# Designing a nanobody against a Kordiimonas DUF427 protein

The target is a DUF427 domain-containing protein from Kordiimonas: MPVKHNNETVNGPGYAKNPDHQVNCENVTIDIKVSAAGVLLSRAQNAILLTETGYSPQYYVPRSAINFDALKEISLSTYCPFKGQARYWAIKDDEEDTPVLWGYDDPYLEVKQLSACAAFYTDRVEFRVTE

The starting nanobody, numbered sequentially rather than by an antibody scheme: QVQLQESGGGLVQAGGSLRLSCAASGRTSILATMGWFRQAPGKEREFVAAIRLSTGITYDADSVKGRFAISRDNAKNTVYLQMNSLKPEDTAVYYCAAGAHPQSVRFEEAYEYWGQGTQVTVSS

Here is the predicted structure of the unmutated complex.
């Protein structure tokens, strides 16, 4: 069952201690192909390009473009005071449950569009971008 | 479950150097980032440095840029903090932290695993 979103009207609490922190979500038209060990994990024609103070840009891929049949949710959850609570996925047959994908089901208002997307560990998959 | 063990703290004169170590054990394959935070008496815990384990990309707090350097030895699941040109204001308990998320490395809330801390005291 899908998780009900409750943070879509709630600002991220991290800004109280970090008022100069900036997070920006930009919709981009871009060709993204993701695979691991010969299995296609995603093929997308658009993404959100997330930019954040002090970090390299990160693509978030629409969940509708992700091959979740090749993935499994793992027992891992982390918190970001600007985005919310993250959940994680690994390659289905990976006995070590090494995460390759994360997403925010109920992100804070500033990044509410992330709820429909997820991001890959680009160092753990074959991640190809063509403009 | 991940366990973190810090070592290398101690007493040093201003201008001196120390090298902190943090060894990770347990389910280390989930880790993406390791880093150091510090807490001086009566102050909030603050970010010092972090490293992305897969790439070696480092992040430093402005207060330590040019003086401290974080590095890694992935074969030993260990990160190091080389602290040079130490100042009395660097006196603090230094905590190793580790997390699964590849970004948000400067915020203590993003780290799931923490060491017990090691004291660094810099005398004037």

All structures and binding changes here are computed predictions, not laboratory measurements.

## Round 1

Problem: What verdict would you give Glu109Met + Glu112Thr for binding the target?

Solution: Neutral; predicted binding is flat. In the binder's CDR3 loop, Met109 keeps the glutamate's contact with target Tyr79 but loses Pro81. Thr112 only grazes target Thr78, where Glu112 rested. Removing these charges together brings no clear benefit, so the starting design remains the reference, the best design so far, on which each round builds.

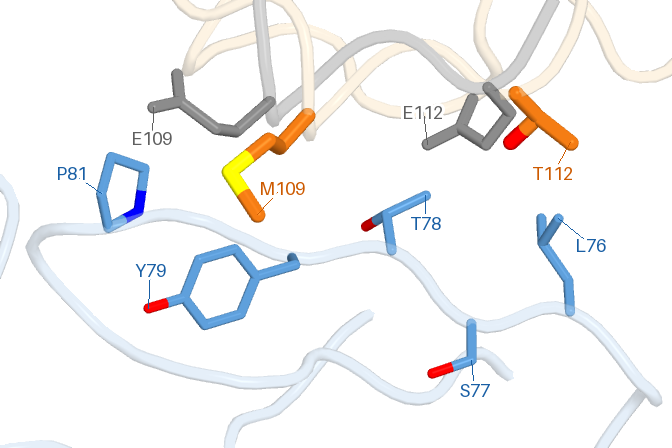
Glu112Thr and Glu109Met beside target Thr78, Tyr79 and Pro81, with old side chains gray, new ones orange and target residues blue. In every panel, a dashed line is a polar contact in that particular model; some don't hold up in repeat predictions, and the text doesn't count them.

## Round 2

Problem: Is Arg27Leu + Pro102Trp + Val105Trp bad news for binding?

Solution: Yes, predicted binding suffers badly. In the reference, binder Pro102 sits against target Trp102 and Tyr121, binder Val105 lies on target Tyr55, and binder Arg27 hydrogen-bonds to the backbone of target Asp97. The variant cannot be placed reliably, so its contacts are unknown. The tryptophans may be too bulky here, and the swaps are discarded.

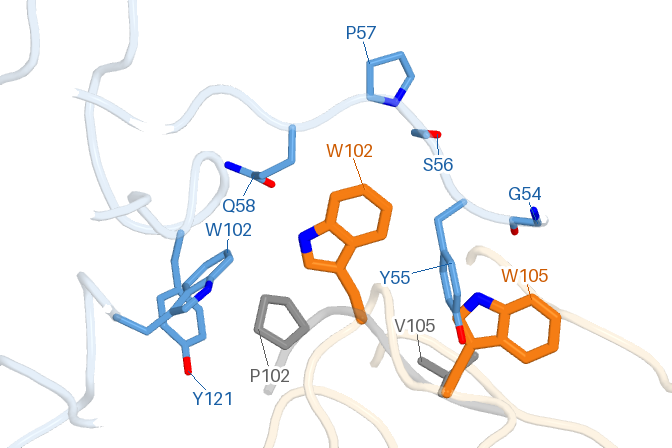
Pro102Trp and Val105Trp laid onto the reference pose, near target Tyr55, Trp102 and Tyr121.

## Round 3

Problem: Determine whether binding rises after Phe107Ile + Glu112Gln.

Solution: Yes, it is predicted to rise, and this variant becomes the reference. In CDR3, Ile107 still touches target Pro81 and Phe82 but lacks the ring's reach to Asn18 and His21. Binder Gln112 rests on target Thr78 as the glutamate did, without the charge. These contacts do not explain the gain, and neither swap can be credited alone.

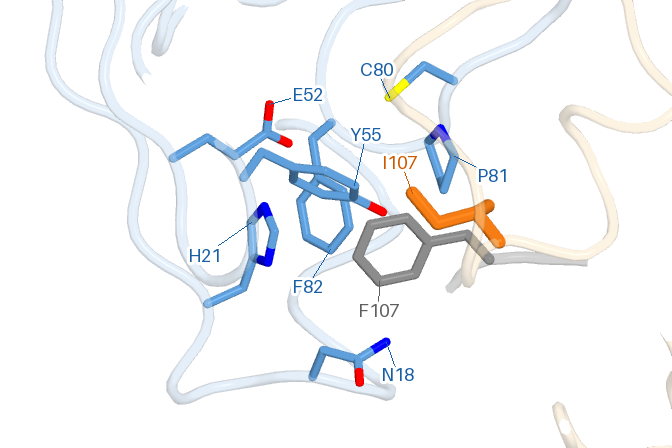
Phe107Ile among target Asn18, His21, Pro81 and Phe82.

## Round 4

Problem: So if we introduce Gln103Glu + Ala110Val, does binding go down?

Solution: No, modelled binding goes up, and both swaps carry forward. Binder Gln103 hydrogen-bonded to the backbone of target Ser56. Glu103 instead forms a salt bridge with target Lys83, hydrogen-bonds to Tyr60 and lies against Gln58 and Trp102, despite the like charge of target Glu52 nearby. The larger Val110 reaches target Cys80. Either CDR3 swap could be contributing.

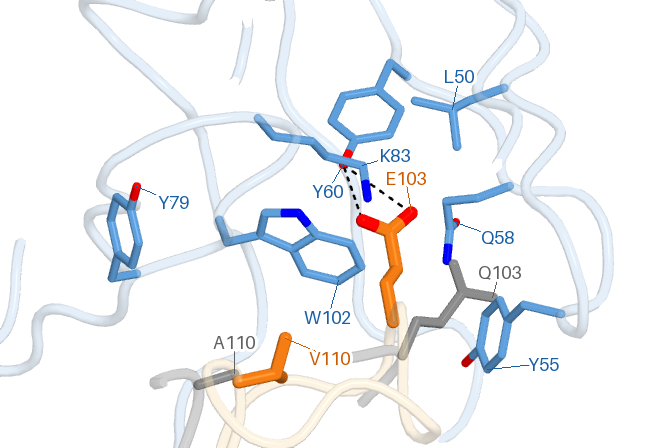
Gln103Glu and Ala110Val with target Gln58, Tyr60, Tyr79, Lys83 and Trp102.

## Round 5

Problem: Can you tell whether Tyr59His + Glu103Val improves or worsens binding?

Solution: It worsens predicted binding, so the reference stands. In CDR2, His59 touches target Tyr55 just as the tyrosine did. Binder Val103 keeps only target Gln58, giving up the bonds to Lys83 and Tyr60. A nonpolar side chain among these polar partners is the likelier cause, though it is not tested alone.

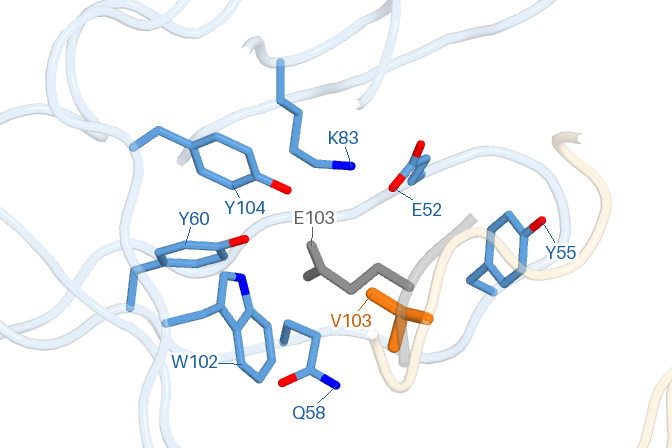
Glu103Val near target Gln58, Tyr60 and Lys83.

## Round 6

Problem: How does Ala100Pro + His101Gln + Glu103Gln stack up against the reference?

Solution: Roughly level in predicted binding, and it is not kept. In CDR3, Pro100 adds target Thr78 and Tyr88 to the alanine's contact with Leu76. Binder Gln101 keeps a hydrogen bond to target Tyr88 but not Tyr104, and binder Gln103 gives up the salt bridge to target Lys83. Better packing may be offsetting the lost polar contacts.

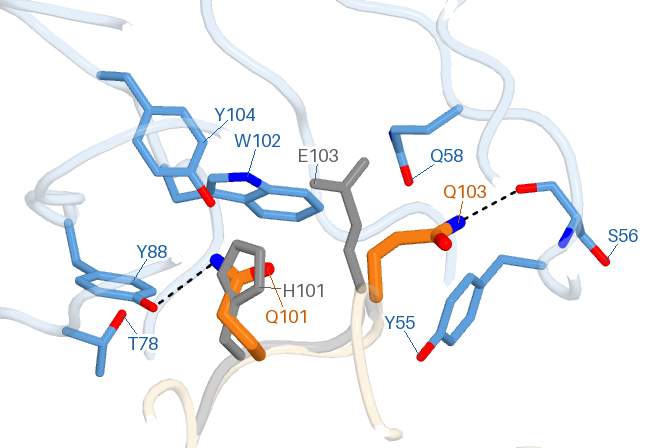
Glu103Gln and His101Gln with target Ser56, Gln58, Tyr88 and Trp102.

## Round 7

Problem: What is your verdict on Ser29Asp + Ser54Lys + Ala100Val?

Solution: Neutral; computed binding is flat, and the reference stays. CDR1 position 29 skims the target with either side chain. In CDR2, Lys54 touches target Asp123 but loses the serine's hydrogen bond and forms no salt bridge, so neighbouring opposite charges need not pair. Binder Val100 simply repeats the alanine's contacts with target Leu76 and Tyr121.

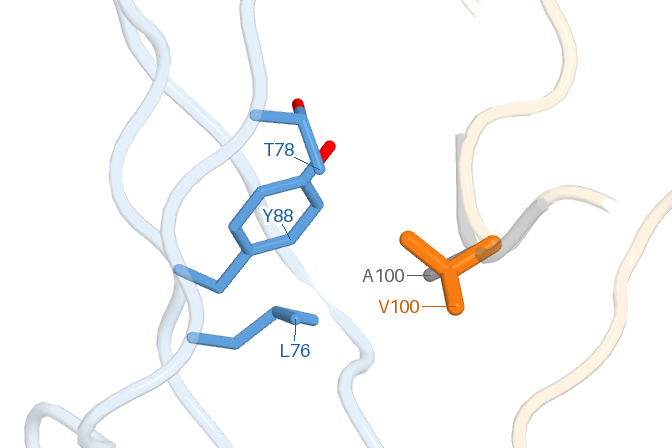
Ala100Val beside target Leu76, Thr78 and Tyr88.

## Round 8

Problem: Frankly, is Ala32Trp + Glu103Val bad news for binding?

Solution: Yes, predicted binding suffers greatly, and the pair is dropped. In CDR1, Trp32 leans on target Tyr121, which the alanine hardly reached, while binder Pro102 loses its contact with that ring. Binder Val103 loses the glutamate's network and merely brushes target Glu52. Bulk at 32 may displace CDR3, compounding the loss at 103.

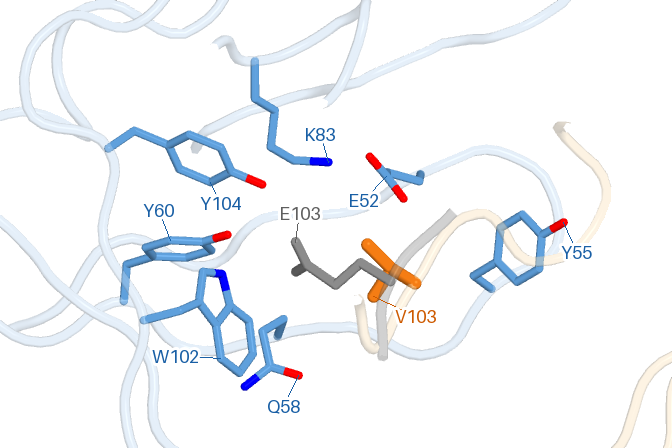
Glu103Val with target Glu52, Tyr60 and Lys83.

## Round 9

Problem: Determine whether binding rises after Ile107Phe.

Solution: Yes, predicted binding rises, giving a new reference. The restored ring trades target Pro81 for Asn18 and His21 while keeping Phe82, and the binder's framework Glu44 regains a salt bridge with target Lys17. This lone swap favours phenylalanine, probably for its longer reach. It also suggests that round 3 owed its gain to Glu112Gln, although the surrounding sequence has since changed.

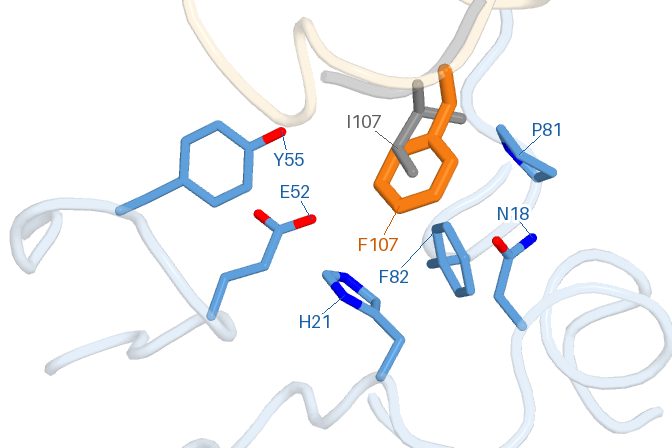
Ile107Phe among target Asn18, His21, Pro81 and Phe82.

## Round 10

Problem: If we introduce Ser104Val, does binding go down?

Solution: Yes, modelled binding drops, so serine stays. The hydroxyl of CDR3 Ser104 hydrogen-bonds to target Glu52 and Lys83, a job it suits because it can both donate and accept. Valine's side chain can do neither and settles against target Tyr55, apparently a poor exchange.

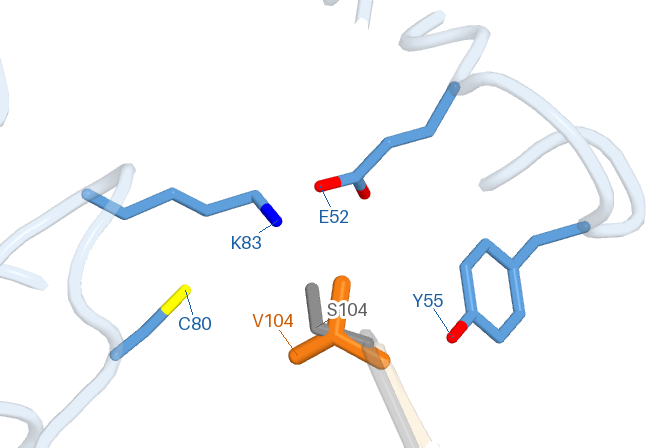
Ser104Val beside target Glu52, Tyr55 and Lys83.

## Round 11

Problem: Does Arg106Lys improve or worsen binding to the target?

Solution: Neither; the prediction looks neutral, and arginine stays. In CDR3, Lys106 loses the arginine's side-chain hydrogen bonds to target Tyr55 and the backbone of target Gly54. It still lies against Tyr55 and bonds to it through its own backbone, which suggests that the arginine's extra bonds add little.

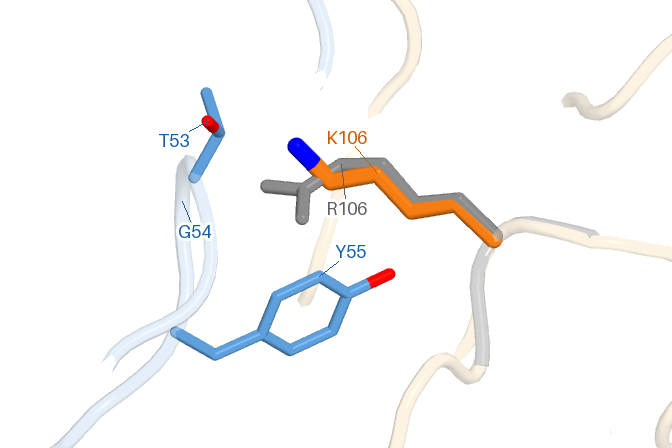
Arg106Lys next to target Thr53, Gly54 and Tyr55.

## Round 12

Problem: How does Pro102Ile + Glu103Asn compare with the reference on binding?

Solution: Roughly level in the prediction, so neither swap is adopted. Binder Ile102 covers target Trp102 and Tyr121 as the proline did. Binder Asn103 leaves target Lys83 and Tyr60 to rest on Tyr55. The salt bridge thus seems dispensable in this pairing: a neutral polar residue may suffice, or the isoleucine may compensate.

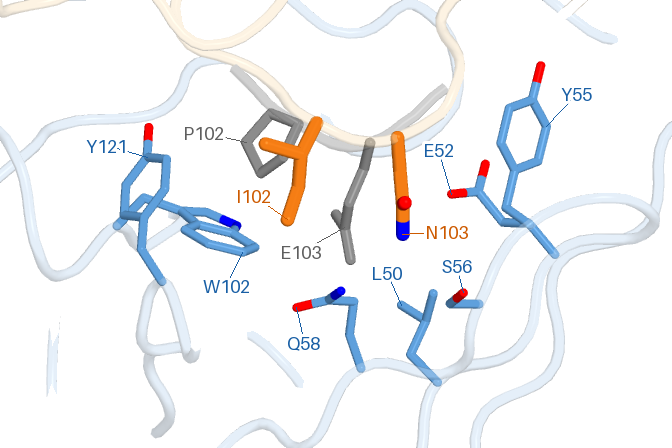
Glu103Asn and Pro102Ile with target Tyr55, Trp102 and Tyr121.

## Round 13

Problem: What verdict would you give Ser54Gly + Ala100Pro + His101Gln?

Solution: Favourable; predicted binding goes up, and all three swaps enter the reference. Binder Pro100 spreads from target Leu76 onto Thr78 and Tyr88. Binder Gln101 preserves the histidine's hydrogen bonds to target Tyr88 and Tyr104. Binder Gly54 nearly lets go of target Asp123, which binder Thr55 now touches.

The swaps at 100 and 101 also appear in round 6, where Glu103 is given up. Their benefit may show when the glutamate stays, but the glycine could contribute too.

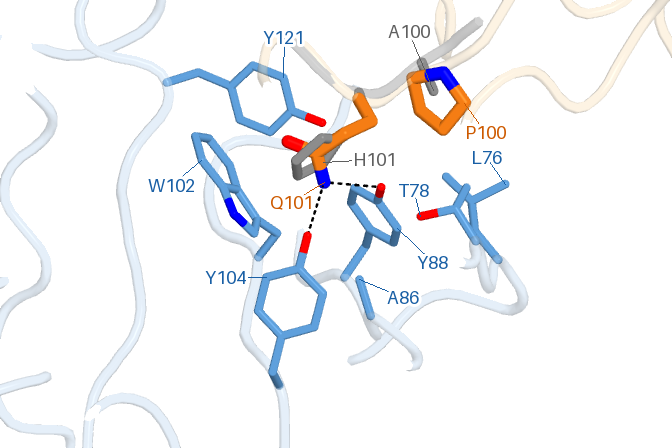
His101Gln and Ala100Pro among target Leu76, Thr78, Tyr88, Trp102 and Tyr104.

## Round 14

Problem: Is Ser29Asp + Phe107Ile bad news for binding?

Solution: Yes, computed binding suffers, and the reference holds. Binder Ser29 hydrogen-bonded to the backbone of target Glu96, whereas Asp29 brings a like charge near that residue. Binder Ile107 again falls short of target Asn18 and His21. Round 9 points to a cost from the isoleucine, and repulsion may add to it.

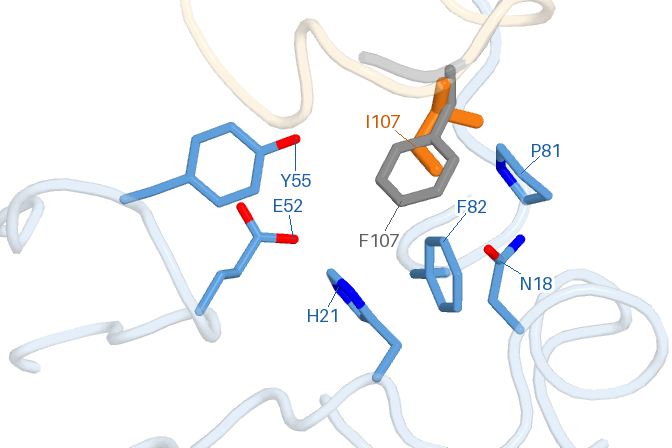
Phe107Ile beside target Asn18, His21, Pro81 and Phe82.

## Round 15

Problem: Work out whether binding rises after Glu103Pro + Val110Phe.

Solution: No, it is predicted to fall steeply, and the pair is rejected. Binder Pro103 keeps only target Trp102, and neighbouring Ser104 loses its hydrogen bonds to target Glu52 and Lys83. Binder Phe110 extends from target Cys80 onto Pro81 and Phe82, without rescuing the design. Proline may distort the loop while stripping its polar contacts, though crowding by the phenylalanine is also possible.

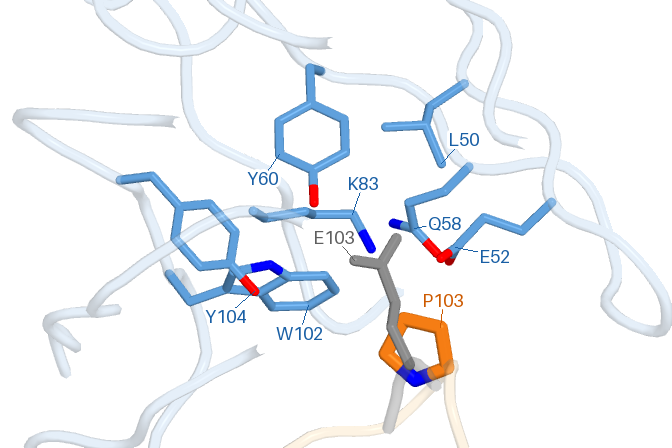
Glu103Pro with target Glu52, Tyr60, Lys83 and Trp102.

## Round 16

Problem: So with Ala32Lys + Val110Met, does binding go down?

Solution: Yes, predicted binding drops sharply, leaving the reference unchanged. Binder Lys32 stays against target Tyr121 and adds a salt bridge to Asp123, while binder Met110 touches target Cys80 as valine did. The contacts do not account for the loss. Both side chains are longer, so limited room is one possibility.

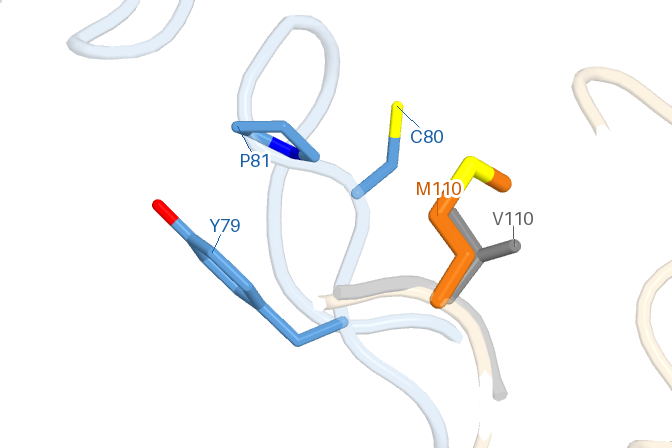
Val110Met beside target Tyr79, Cys80 and Pro81.

## Round 17

Problem: Can you tell whether Gly54Tyr + Ser104Arg + Glu109Trp improves or worsens binding?

Solution: It greatly worsens modelled binding and is set aside. Binder Arg104 forms a salt bridge with target Glu52 but brings positive charge close to Lys83, whereas serine bonded to both. Binder Tyr54 reaches target Asp123, and binder Trp109 spreads from target Pro81 onto Cys80 and Phe82. Losing the serine fits round 10 as an explanation, but the added aromatic bulk may share the blame.

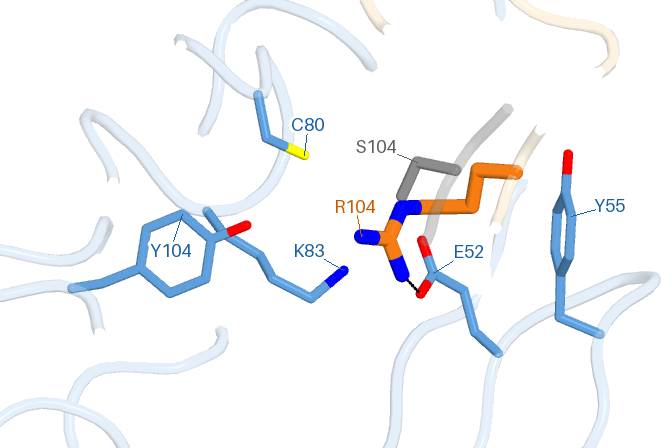
Ser104Arg near target Glu52, Tyr55 and Lys83.

## Round 18

Problem: How does Gly54Asp + Gln112Trp stack up against the reference?

Solution: Behind it in predicted binding, so neither swap is kept. Binder Asp54 pairs with target Arg124 but also sits near the negative Asp123. Binder Trp112 lies on target Leu76, whereas the glutamine only skimmed Ser77 and Thr78. Binder Gln101 loses its hydrogen bond to target Tyr104. Repulsion or a nudged CDR3 may outweigh the new contacts.

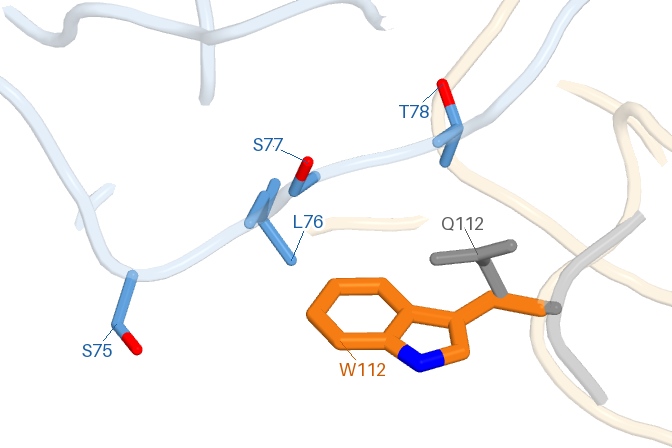
Gln112Trp alongside target Leu76, Ser77 and Thr78.

## What this target wants

The best design comes from round 13 and differs from the start by Ser54Gly + Ala100Pro + His101Gln + Gln103Glu + Ala110Val + Glu112Gln. Its predicted binding is far better than the starting nanobody's, and its interface is modelled with confidence.

Its sequence is: QVQLQESGGGLVQAGGSLRLSCAASGRTSILATMGWFRQAPGKEREFVAAIRLGTGITYDADSVKGRFAISRDNAKNTVYLQMNSLKPEDTAVYYCAAGPQPESVRFEEVYQYWGQGTQVTVSS

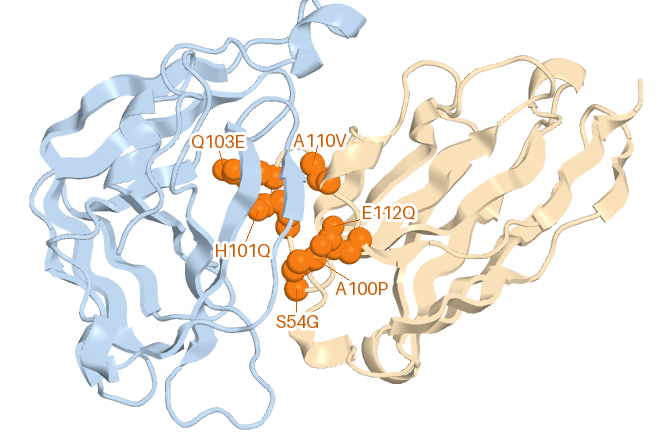
The final complex, with the target pale blue, the binder pale orange and side chains that differ from the start as orange spheres.

CDR3 carries most of the modelled interface. The clearest preferences come from single swaps: a small hydroxyl at binder position 104, between target Glu52 and Lys83, and an aromatic ring at 107, reaching target Asn18, His21 and Phe82. Binder position 106, against target Tyr55, accepts arginine or lysine.

On the less direct evidence of combined swaps, the predictions favour proline at 100 against target Leu76, Thr78 and Tyr88, a hydrogen-bonding side chain at 101, and a compact nonpolar one at 102. They favour a polar residue at 103, with glutamate engaging target Tyr60 and Lys83, along with valine at 110 beside target Cys80 and neutral glutamine at 112.

The predictions argue against valine or arginine at 104. Variants with valine or proline at 103, larger residues at 32 or 110, or aspartate beside target Glu96 or Asp123 also fare poorly, though none of those swaps is tested alone. An added salt bridge or a broader contact does not guarantee better predicted binding, so check what each new side chain displaces and which charges it sits beside.